# Designing a minibinder against molybdopterin synthase

The target is the molybdopterin synthase catalytic subunit from an unclassified Desulfobacterales bacterium, or possibly one domain of it.

Target sequence: MDPASMIHAIKQDPRYPECGMILCHNGVVRGRSLSGRPVSALDVKVDRNRLEDILAEQRQRPGIIDIIADIREGLLQQGEDIMVVVIAGSTRKKALPVLSEVIDRIKKEVVNETEYFG

Starting minibinder: MKKKEEDLNGLKPGLAYFAIYLRKRENVEEEIKKIKELILSFDVVAVRMVPLGEYYLVFFFVVEAEKAEEIGEKIKKRVEELRGKKVRLRRLQ

In silico complex, binder last:
């Protein structure tokens, strides 16, 4: 995945002069589950239509210039990228809550993750 | 008609701004050239192509606002014909 290219695309967007900050979330396959078990792989399924619906909704929030996302599908090994979400916003105060909600909704409504241990 | 990337640096009154998104395919450099030339064959003020992550390209283009609906839809349709699949067009302003 290429977060730097996604940030660069924001900087080339005609709306960039309205941008006060860019946030980037890069989810990766953890070496341990939240319960502490060693994780060897993660199987990821993605609802692409639901993803686009969520991004379109969240782009309407005050202070959001754009939200772009890339999510890998299939069997991922420890340390591989799962997703990159980039938000271009006017201010930190407006953009941070949106990033938090976008990530939560992606995890709840877009991705189905199955951890493999060992 | 003169095409200048400077017209894509910020939003100006009387202009409409678009982004069209394409997944990368084989012979990416040749396809970029074809798509850019296709967009420029319309009465556009400027066009800029930018890589978008690992798998996508975005073409930003700008037209006079009074022509926006006509030209935006025509460009989308022509790009879809060239690609043989649907593409996403967004109006940014």
């Amino acid at each position: 995945m290429d977060p730097a290219s996604m940030i660069h695309a924001i900087k080339q967007d005609p709306r960039y002069p309205e941008c006060g900050m860019i946030l980037c979330h890069n989810g990766v396959v953890r070496g341990r589950s939240l319960s502490g078990r060693p994780v060897s792989a993660l199987d990821v399924k993605v609802d692409r239509n639901r993803l686009e619906d969520i991004l379109a909704e969240q782009r309407q929030r005050p202070g959001i210039i754009d939200i772009i996302a890339d999510i890998r599908e299939g069997l991922l090994q420890q340390g591989e990228d799962i997703m990159v979400v980039v938000i271009a916003g006017s201010t930190r105060k407006k953009a941070l809550p949106v990033l938090s909600e976008v990530i939560d909704r992606i995890k709840k409504e877009v991705v189905n993750e199955t951890e493999y241990f060992g | 008609m003169k095409k200048k990337e400077e017209d894509l640096n910020g939003l100006k009154p009387g202009l409409a701004y678009f982004a069209i998104y394409l997944r990368k395919r084989e012979n990416v450099e040749e396809e970029i050239k074809k798509i850019k030339e296709l967009i420029l064959s319309f009465d556009v003020v400027a066009v800029r192509m930018v890589p978008l992550g690992e798998y996508y390209l975005v073409f930003f283009f700008v037209v006079e606002a009074e022509k926006a609906e006509e030209i935006g839809e025509k460009i989308k349709k022509r790009v879809e014909e060239l690609r043989g699949k649907k593409v996403r067009l967004r109006r940014l302003q």

All structures and effects on binding described here come from computational prediction, and none has been measured in the laboratory.

## The second strand and the target's Q12

The first mutant is R48Q, and predicted affinity falls sharply. Binder R48, on the second strand, lies against target Q12 and hydrogen-bonds to its backbone. With glutamine, the model cannot place the binder reliably. Glutamine can also donate a hydrogen bond, so arginine's reach or charge may be what matters.

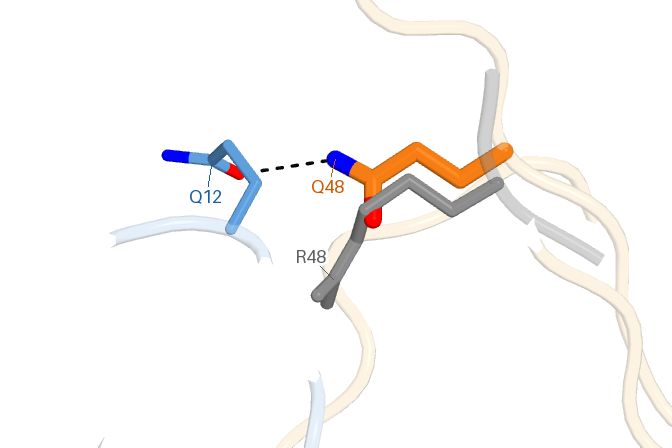
R48Q beside target Q12, with the old side chain gray, the new one orange and target residues blue. Only one of the repeated predictions is pictured each time, with dashes for its possible hydrogen bonds; some don't hold up in repeat predictions, and the text doesn't count them.

With V50N, predicted affinity again falls steeply. Binder V50 rests against target A9 and Q12. Asparagine keeps those neighbors, touches target H8 and hydrogen-bonds to the backbone of target S5, while binder P51 loses its own bond to S5. The new bond probably does not repay the cost of burying a polar amide where valine fits.

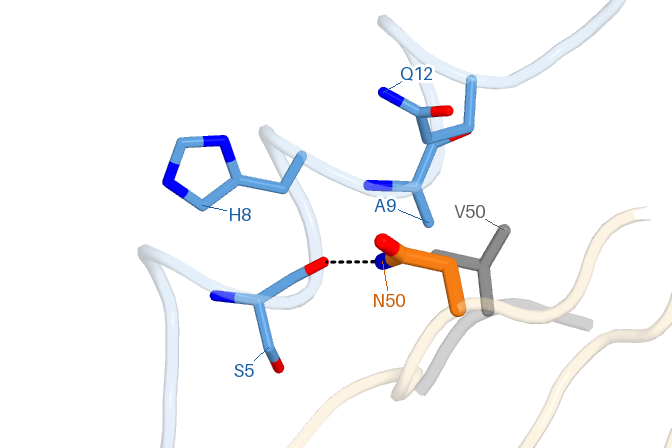
V50N among target S5, H8, A9 and Q12.

## The face toward the target's E52 and R59

Next comes R88F, and predicted affinity rises. On the fourth strand, binder R88 forms a salt bridge with target E52 but also sits near the like-charged target R59. Phenylalanine instead lies along the target helix at E52, D53 and A56. Binder Y21 now meets target R59 and hydrogen-bonds to target D66, while binder P51 and G53 release target S5. Trading repulsion for a broad nonpolar contact plausibly lets this face settle closer. The mutant becomes the incumbent, the design on which later substitutions are made.

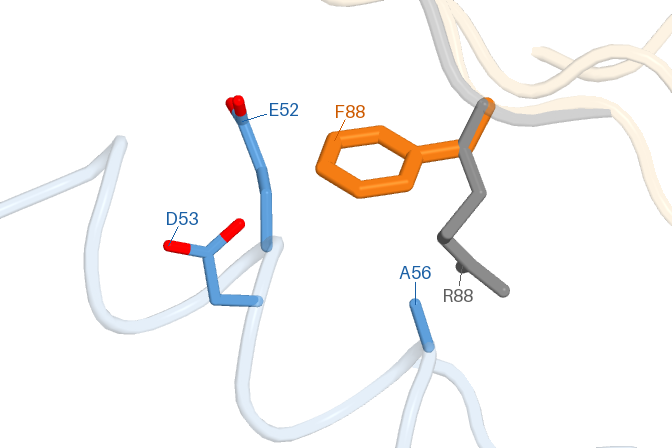
R88F with target E52, D53 and A56, the old binder superimposed on the new pose.

For V50K/Y56F, predicted affinity falls far below the incumbent's, and no dependable complex emerges. Lysine puts a charge beside target A9. On the third strand, binder Y56 touches target L51 and E52, and phenylalanine lacks the hydroxyl that bonds to E52. Either substitution could be responsible, although V50N already suggests that position 50 dislikes polar groups.

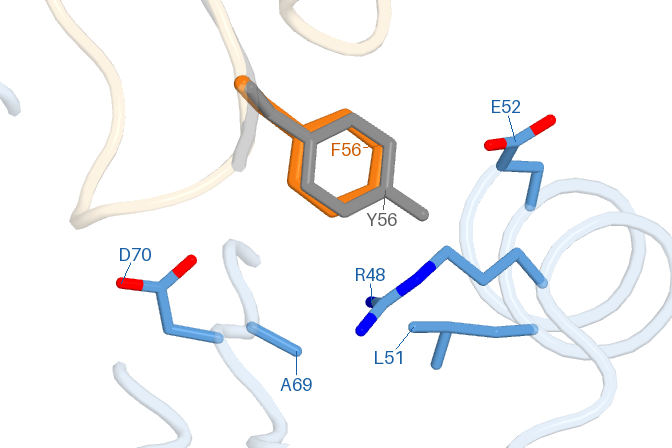
Y56F superimposed on the earlier pose, near target R48, L51, E52, A69 and D70.

## The loops and their neighboring strands

Predicted affinity falls with E54A/K85N. Binder E54, in a loop, hydrogen-bonds to the backbone of target M1 and forms a salt bridge with target R72. Alanine keeps only the main-chain bond to target D70, and the bridge from binder R90 to target D66 also disappears. Binder K85 only grazes target N49, and asparagine makes no lasting contact. Position 54 is the likelier cause, but the pair does not prove it.

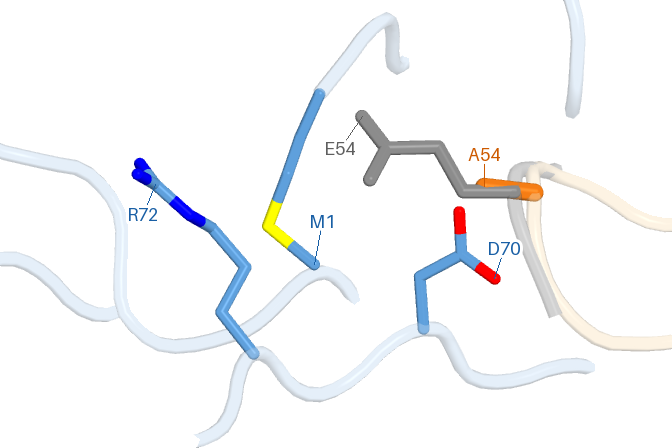
E54A with target M1, D70 and R72.

G10S leaves predicted affinity about level. Binder G10 makes a backbone-to-backbone hydrogen bond with target P14, whereas serine only brushes target P14 and P17. That bond seems dispensable at this loop position, and the incumbent stays.

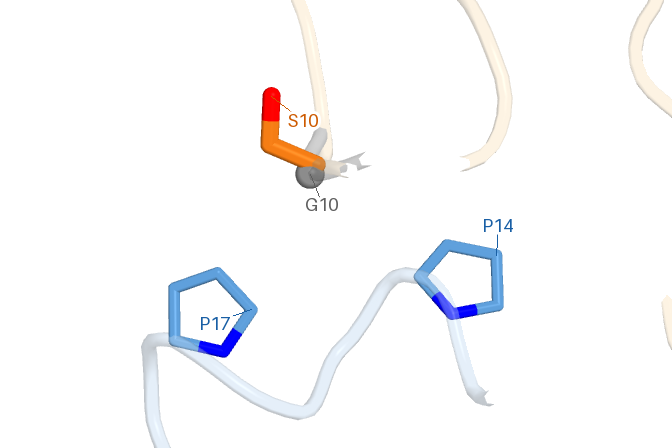
G10S beside target P14 and P17.

Y21A brings a large fall in predicted affinity. On the first strand, binder Y21 lays its ring against target R59 and D66 and hydrogen-bonds to D66. Alanine can do neither, and the binder's placement becomes uncertain. The contacts that appear with R88F therefore seem to provide real support in the model.

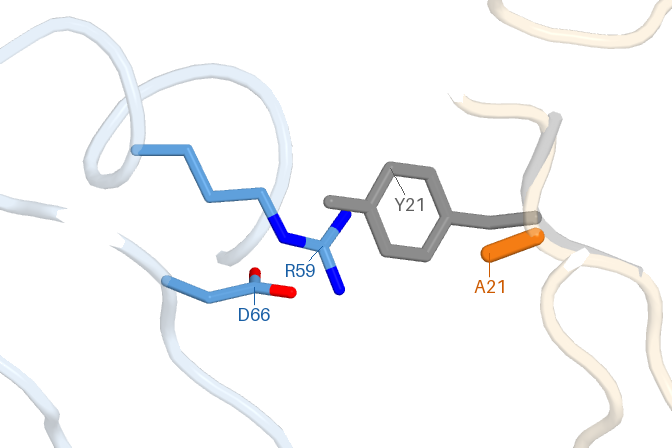
Y21A superimposed on the earlier pose, with target R59 and D66.

When R48H/G53H is tried, predicted affinity falls heavily, with no credible docking arrangement. Histidine is shorter than binder R48 and may not reach the backbone of target Q12. It is also far bulkier than binder G53, which skims target M6 and D70. The effects cannot be separated, though the result agrees with R48Q.

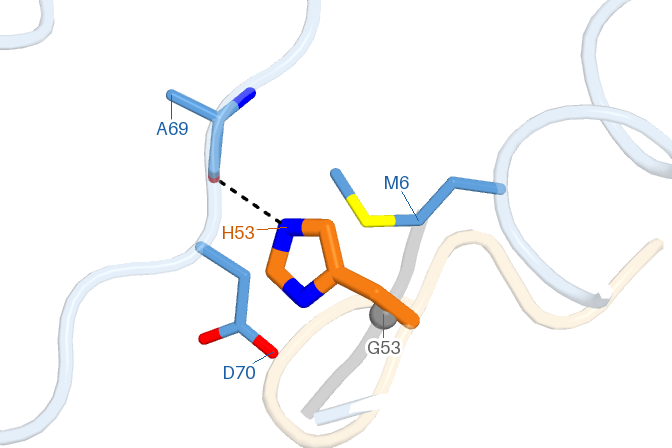
G53H near target M6, A69 and D70.

The mutant E54I/F88R also makes predicted affinity fall a long way. Binder I54 touches target M1 and D2 but loses glutamate's polar bonds. Binder R88 restores the salt bridge with target E52, yet binder Y21 leaves target R59 and D66, and binder G53 returns to target S5. This resembles the starting arrangement, suggesting that position 88 influences how the whole binder sits. Both substitutions may contribute.

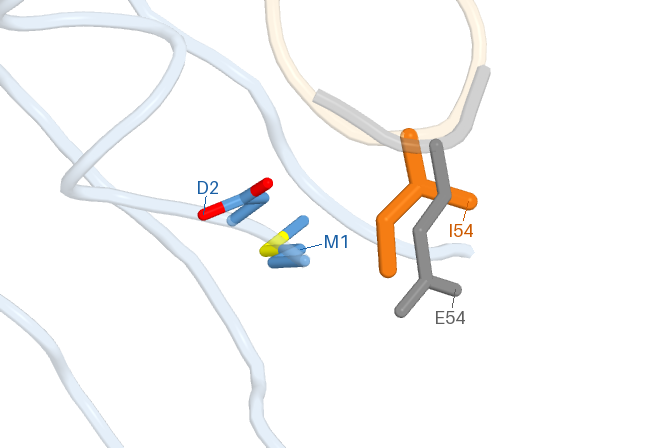
E54I with target M1 and D2, the old binder superimposed on the new pose.

With E54V alone, predicted affinity falls sharply and the model finds no convincing fit. Like alanine and isoleucine, valine cannot make binder E54's side-chain bonds to target M1 and R72. Its branching near the backbone may also strain the loop. Removing the like-charge contact with target D70 apparently does not compensate.

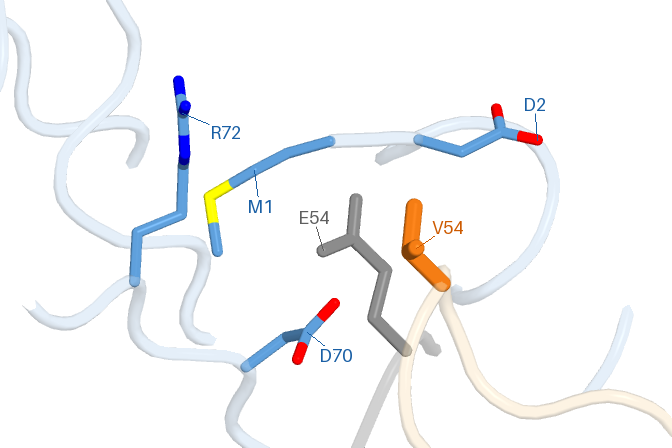
E54V with target M1, D2, D70 and R72.

Under R48Q/R90K, predicted affinity falls markedly, and the complex is again poorly defined. Binder R90, on the fourth strand, hydrogen-bonds to the backbones of target R59, I64 and I65 and pairs with target D66. Lysine keeps the charge but lacks the forked guanidinium group suited to such a network. Since R48Q is damaging by itself in the starting design, the cost of R90K remains unknown.

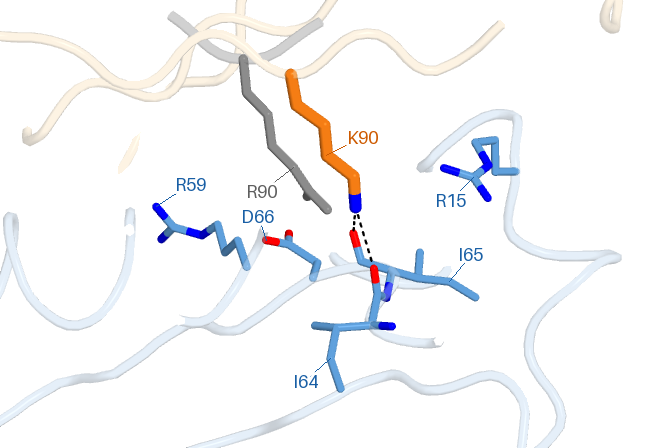
R90K among target R15, R59, I64, I65 and D66.

The next mutant is G10S/Y56E, for which predicted affinity rises. Binder position 56 gives up tyrosine's contacts with target L51 and E52, and glutamate forms a salt bridge with target R59. Binder S10 lightly touches target P14 and P17, while binder L11 takes over the backbone bond to P14. Binder Y55 and F88 shed some contacts. Because G10S alone makes little difference, the gain probably comes from pairing an acid with R59. Both substitutions pass into the new incumbent.

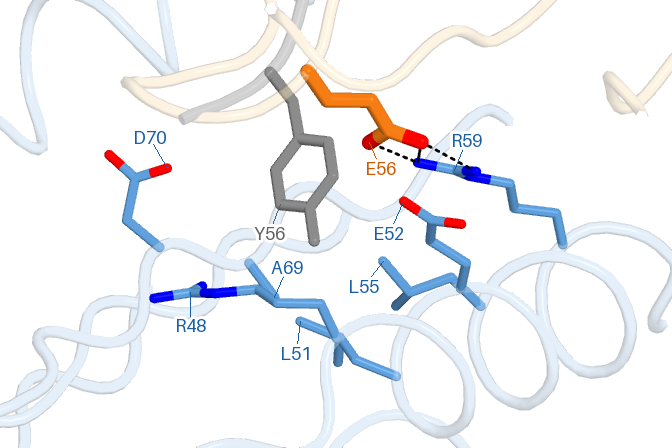
Y56E with target R48, L51, E52, L55, R59, A69 and D70.

Y55K/F88N makes predicted affinity fall steeply. Binder Y55, in the loop, lies against target R48, D70 and I71 and hydrogen-bonds to the I71 backbone, while binder F88 covers target E52 and A56. Neither replacement holds on to the target. The binder shifts, regaining bonds to target S5 as binder Y21 leaves target R59 and D66. Losing the aromatic surfaces likely explains the fall, but their shares are unknown.

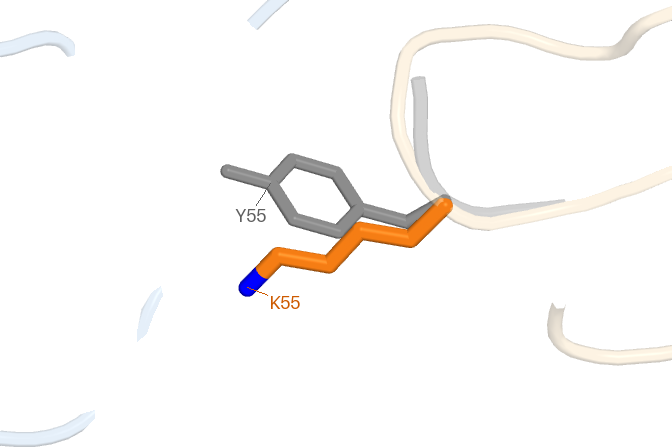
Y55K, with the old binder superimposed on the new pose and no target residue near enough to show.

## Around the target's central strand

Predicted affinity holds roughly steady with L52S/E54D, so the incumbent is retained. Binder L52 rests on target I68, which serine scarcely reaches. Binder D54 keeps the hydrogen bonds to target M1 and D70 but loses the salt bridge with target R72. Elsewhere, binder K86 pairs with target D53, and binder E56 approaches the like-charged target E52. Gains and losses may cancel, but a shorter acid appears adequate at position 54.

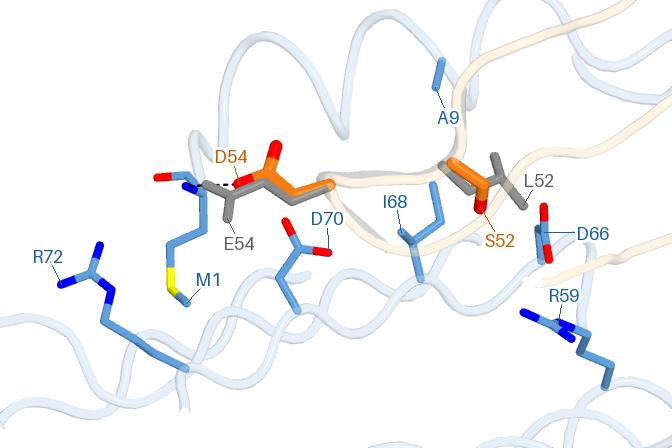
L52S/E54D with target M1, A9, R59, D66, I68, D70 and R72.

V45L produces no appreciable change in predicted affinity and is not kept. Neither side chain at this position on the binder's second strand makes lasting contact with the target. The salt bridge from binder E54 to target R72 disappears here too, further evidence that it is optional.

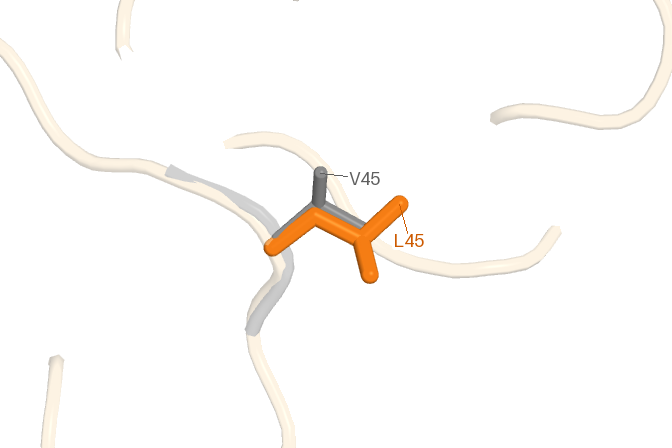
V45L, with no target residue near enough to show.

With L52N/G53V, predicted affinity falls substantially. Binder N52 still touches target I68, and binder V53 presses against target M6, I68 and D70, where glycine makes only glancing contact. Meanwhile, binder E54 loses its hold on target M1. Since serine is tolerated at position 52 in another pair, valine crowding the loop is the likelier explanation, though it is not tested alone.

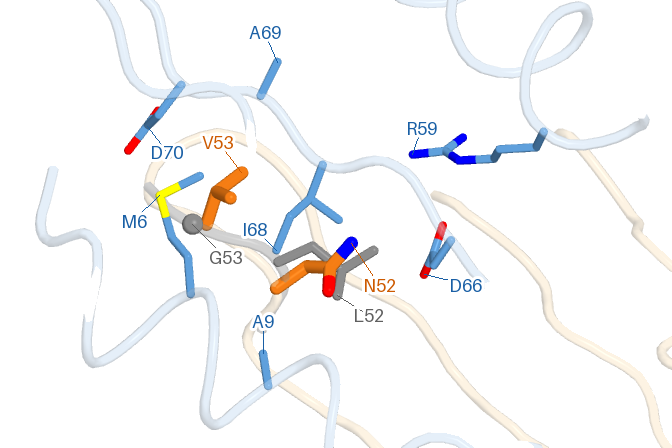
L52N/G53V with target M6, A9, R59, D66, I68, A69 and D70.

For V58K, predicted affinity stays much the same. Binder V58, on the third strand, has no consistent target partner. Lysine reaches target D13 and D66 to form salt bridges, but comes near the positive target R15. Binder L8 also loses target P14, and binder F88 loses target E52. These costs may offset the new bridges, and the substitution is not kept.

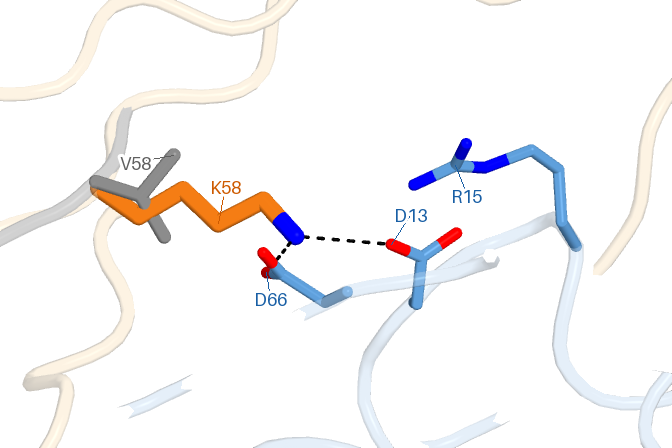
V58K with target D13, R15 and D66.

## The interface as a whole

The best design carries G10S/Y56E/R88F. Its predicted affinity is far above that of the starting design, and its interface is modelled with confidence.

Final minibinder: MKKKEEDLNSLKPGLAYFAIYLRKRENVEEEIKKIKELILSFDVVAVRMVPLGEYELVFFFVVEAEKAEEIGEKIKKRVEELRGKKVFLRRLQ

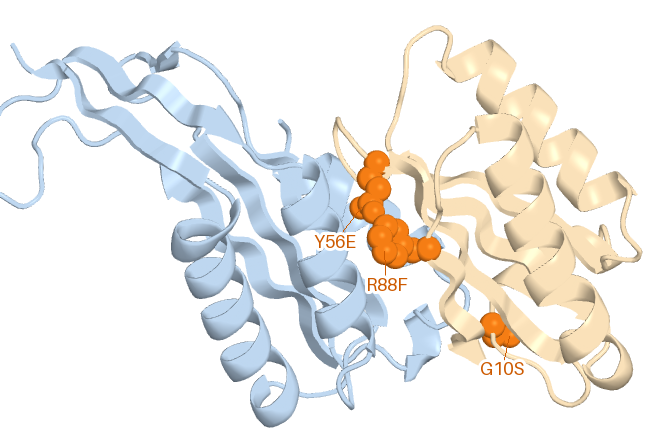
The final complex, with the target pale blue, the binder pale orange and side chains that differ from the start shown as orange spheres.

Around the target's E52, A56, R59 and D66, the predictions favor an aromatic ring at binder position 88, tyrosine at 21 and an acid at 56. Near target A9 and Q12, they favor arginine at binder 48 and a compact nonpolar side chain at 50. In the loop facing target M1 and D70, they favor an acid at binder 54 and, on evidence from paired substitutions only, glycine at 53 and tyrosine at 55. Binder R90 bonds to the target backbone, and binder L8, L11, Y17, F60 and L92 surround target P14 and R15, although none of these is tested alone.

The predictions argue against a positive charge at binder 88, polar groups at 50, nonpolar replacements at 54, trimming Y21 or R48, and probably bulk at 53. Binder positions 10, 45 and 58 tolerate the substitutions tried, and an added salt bridge does not by itself ensure higher predicted affinity.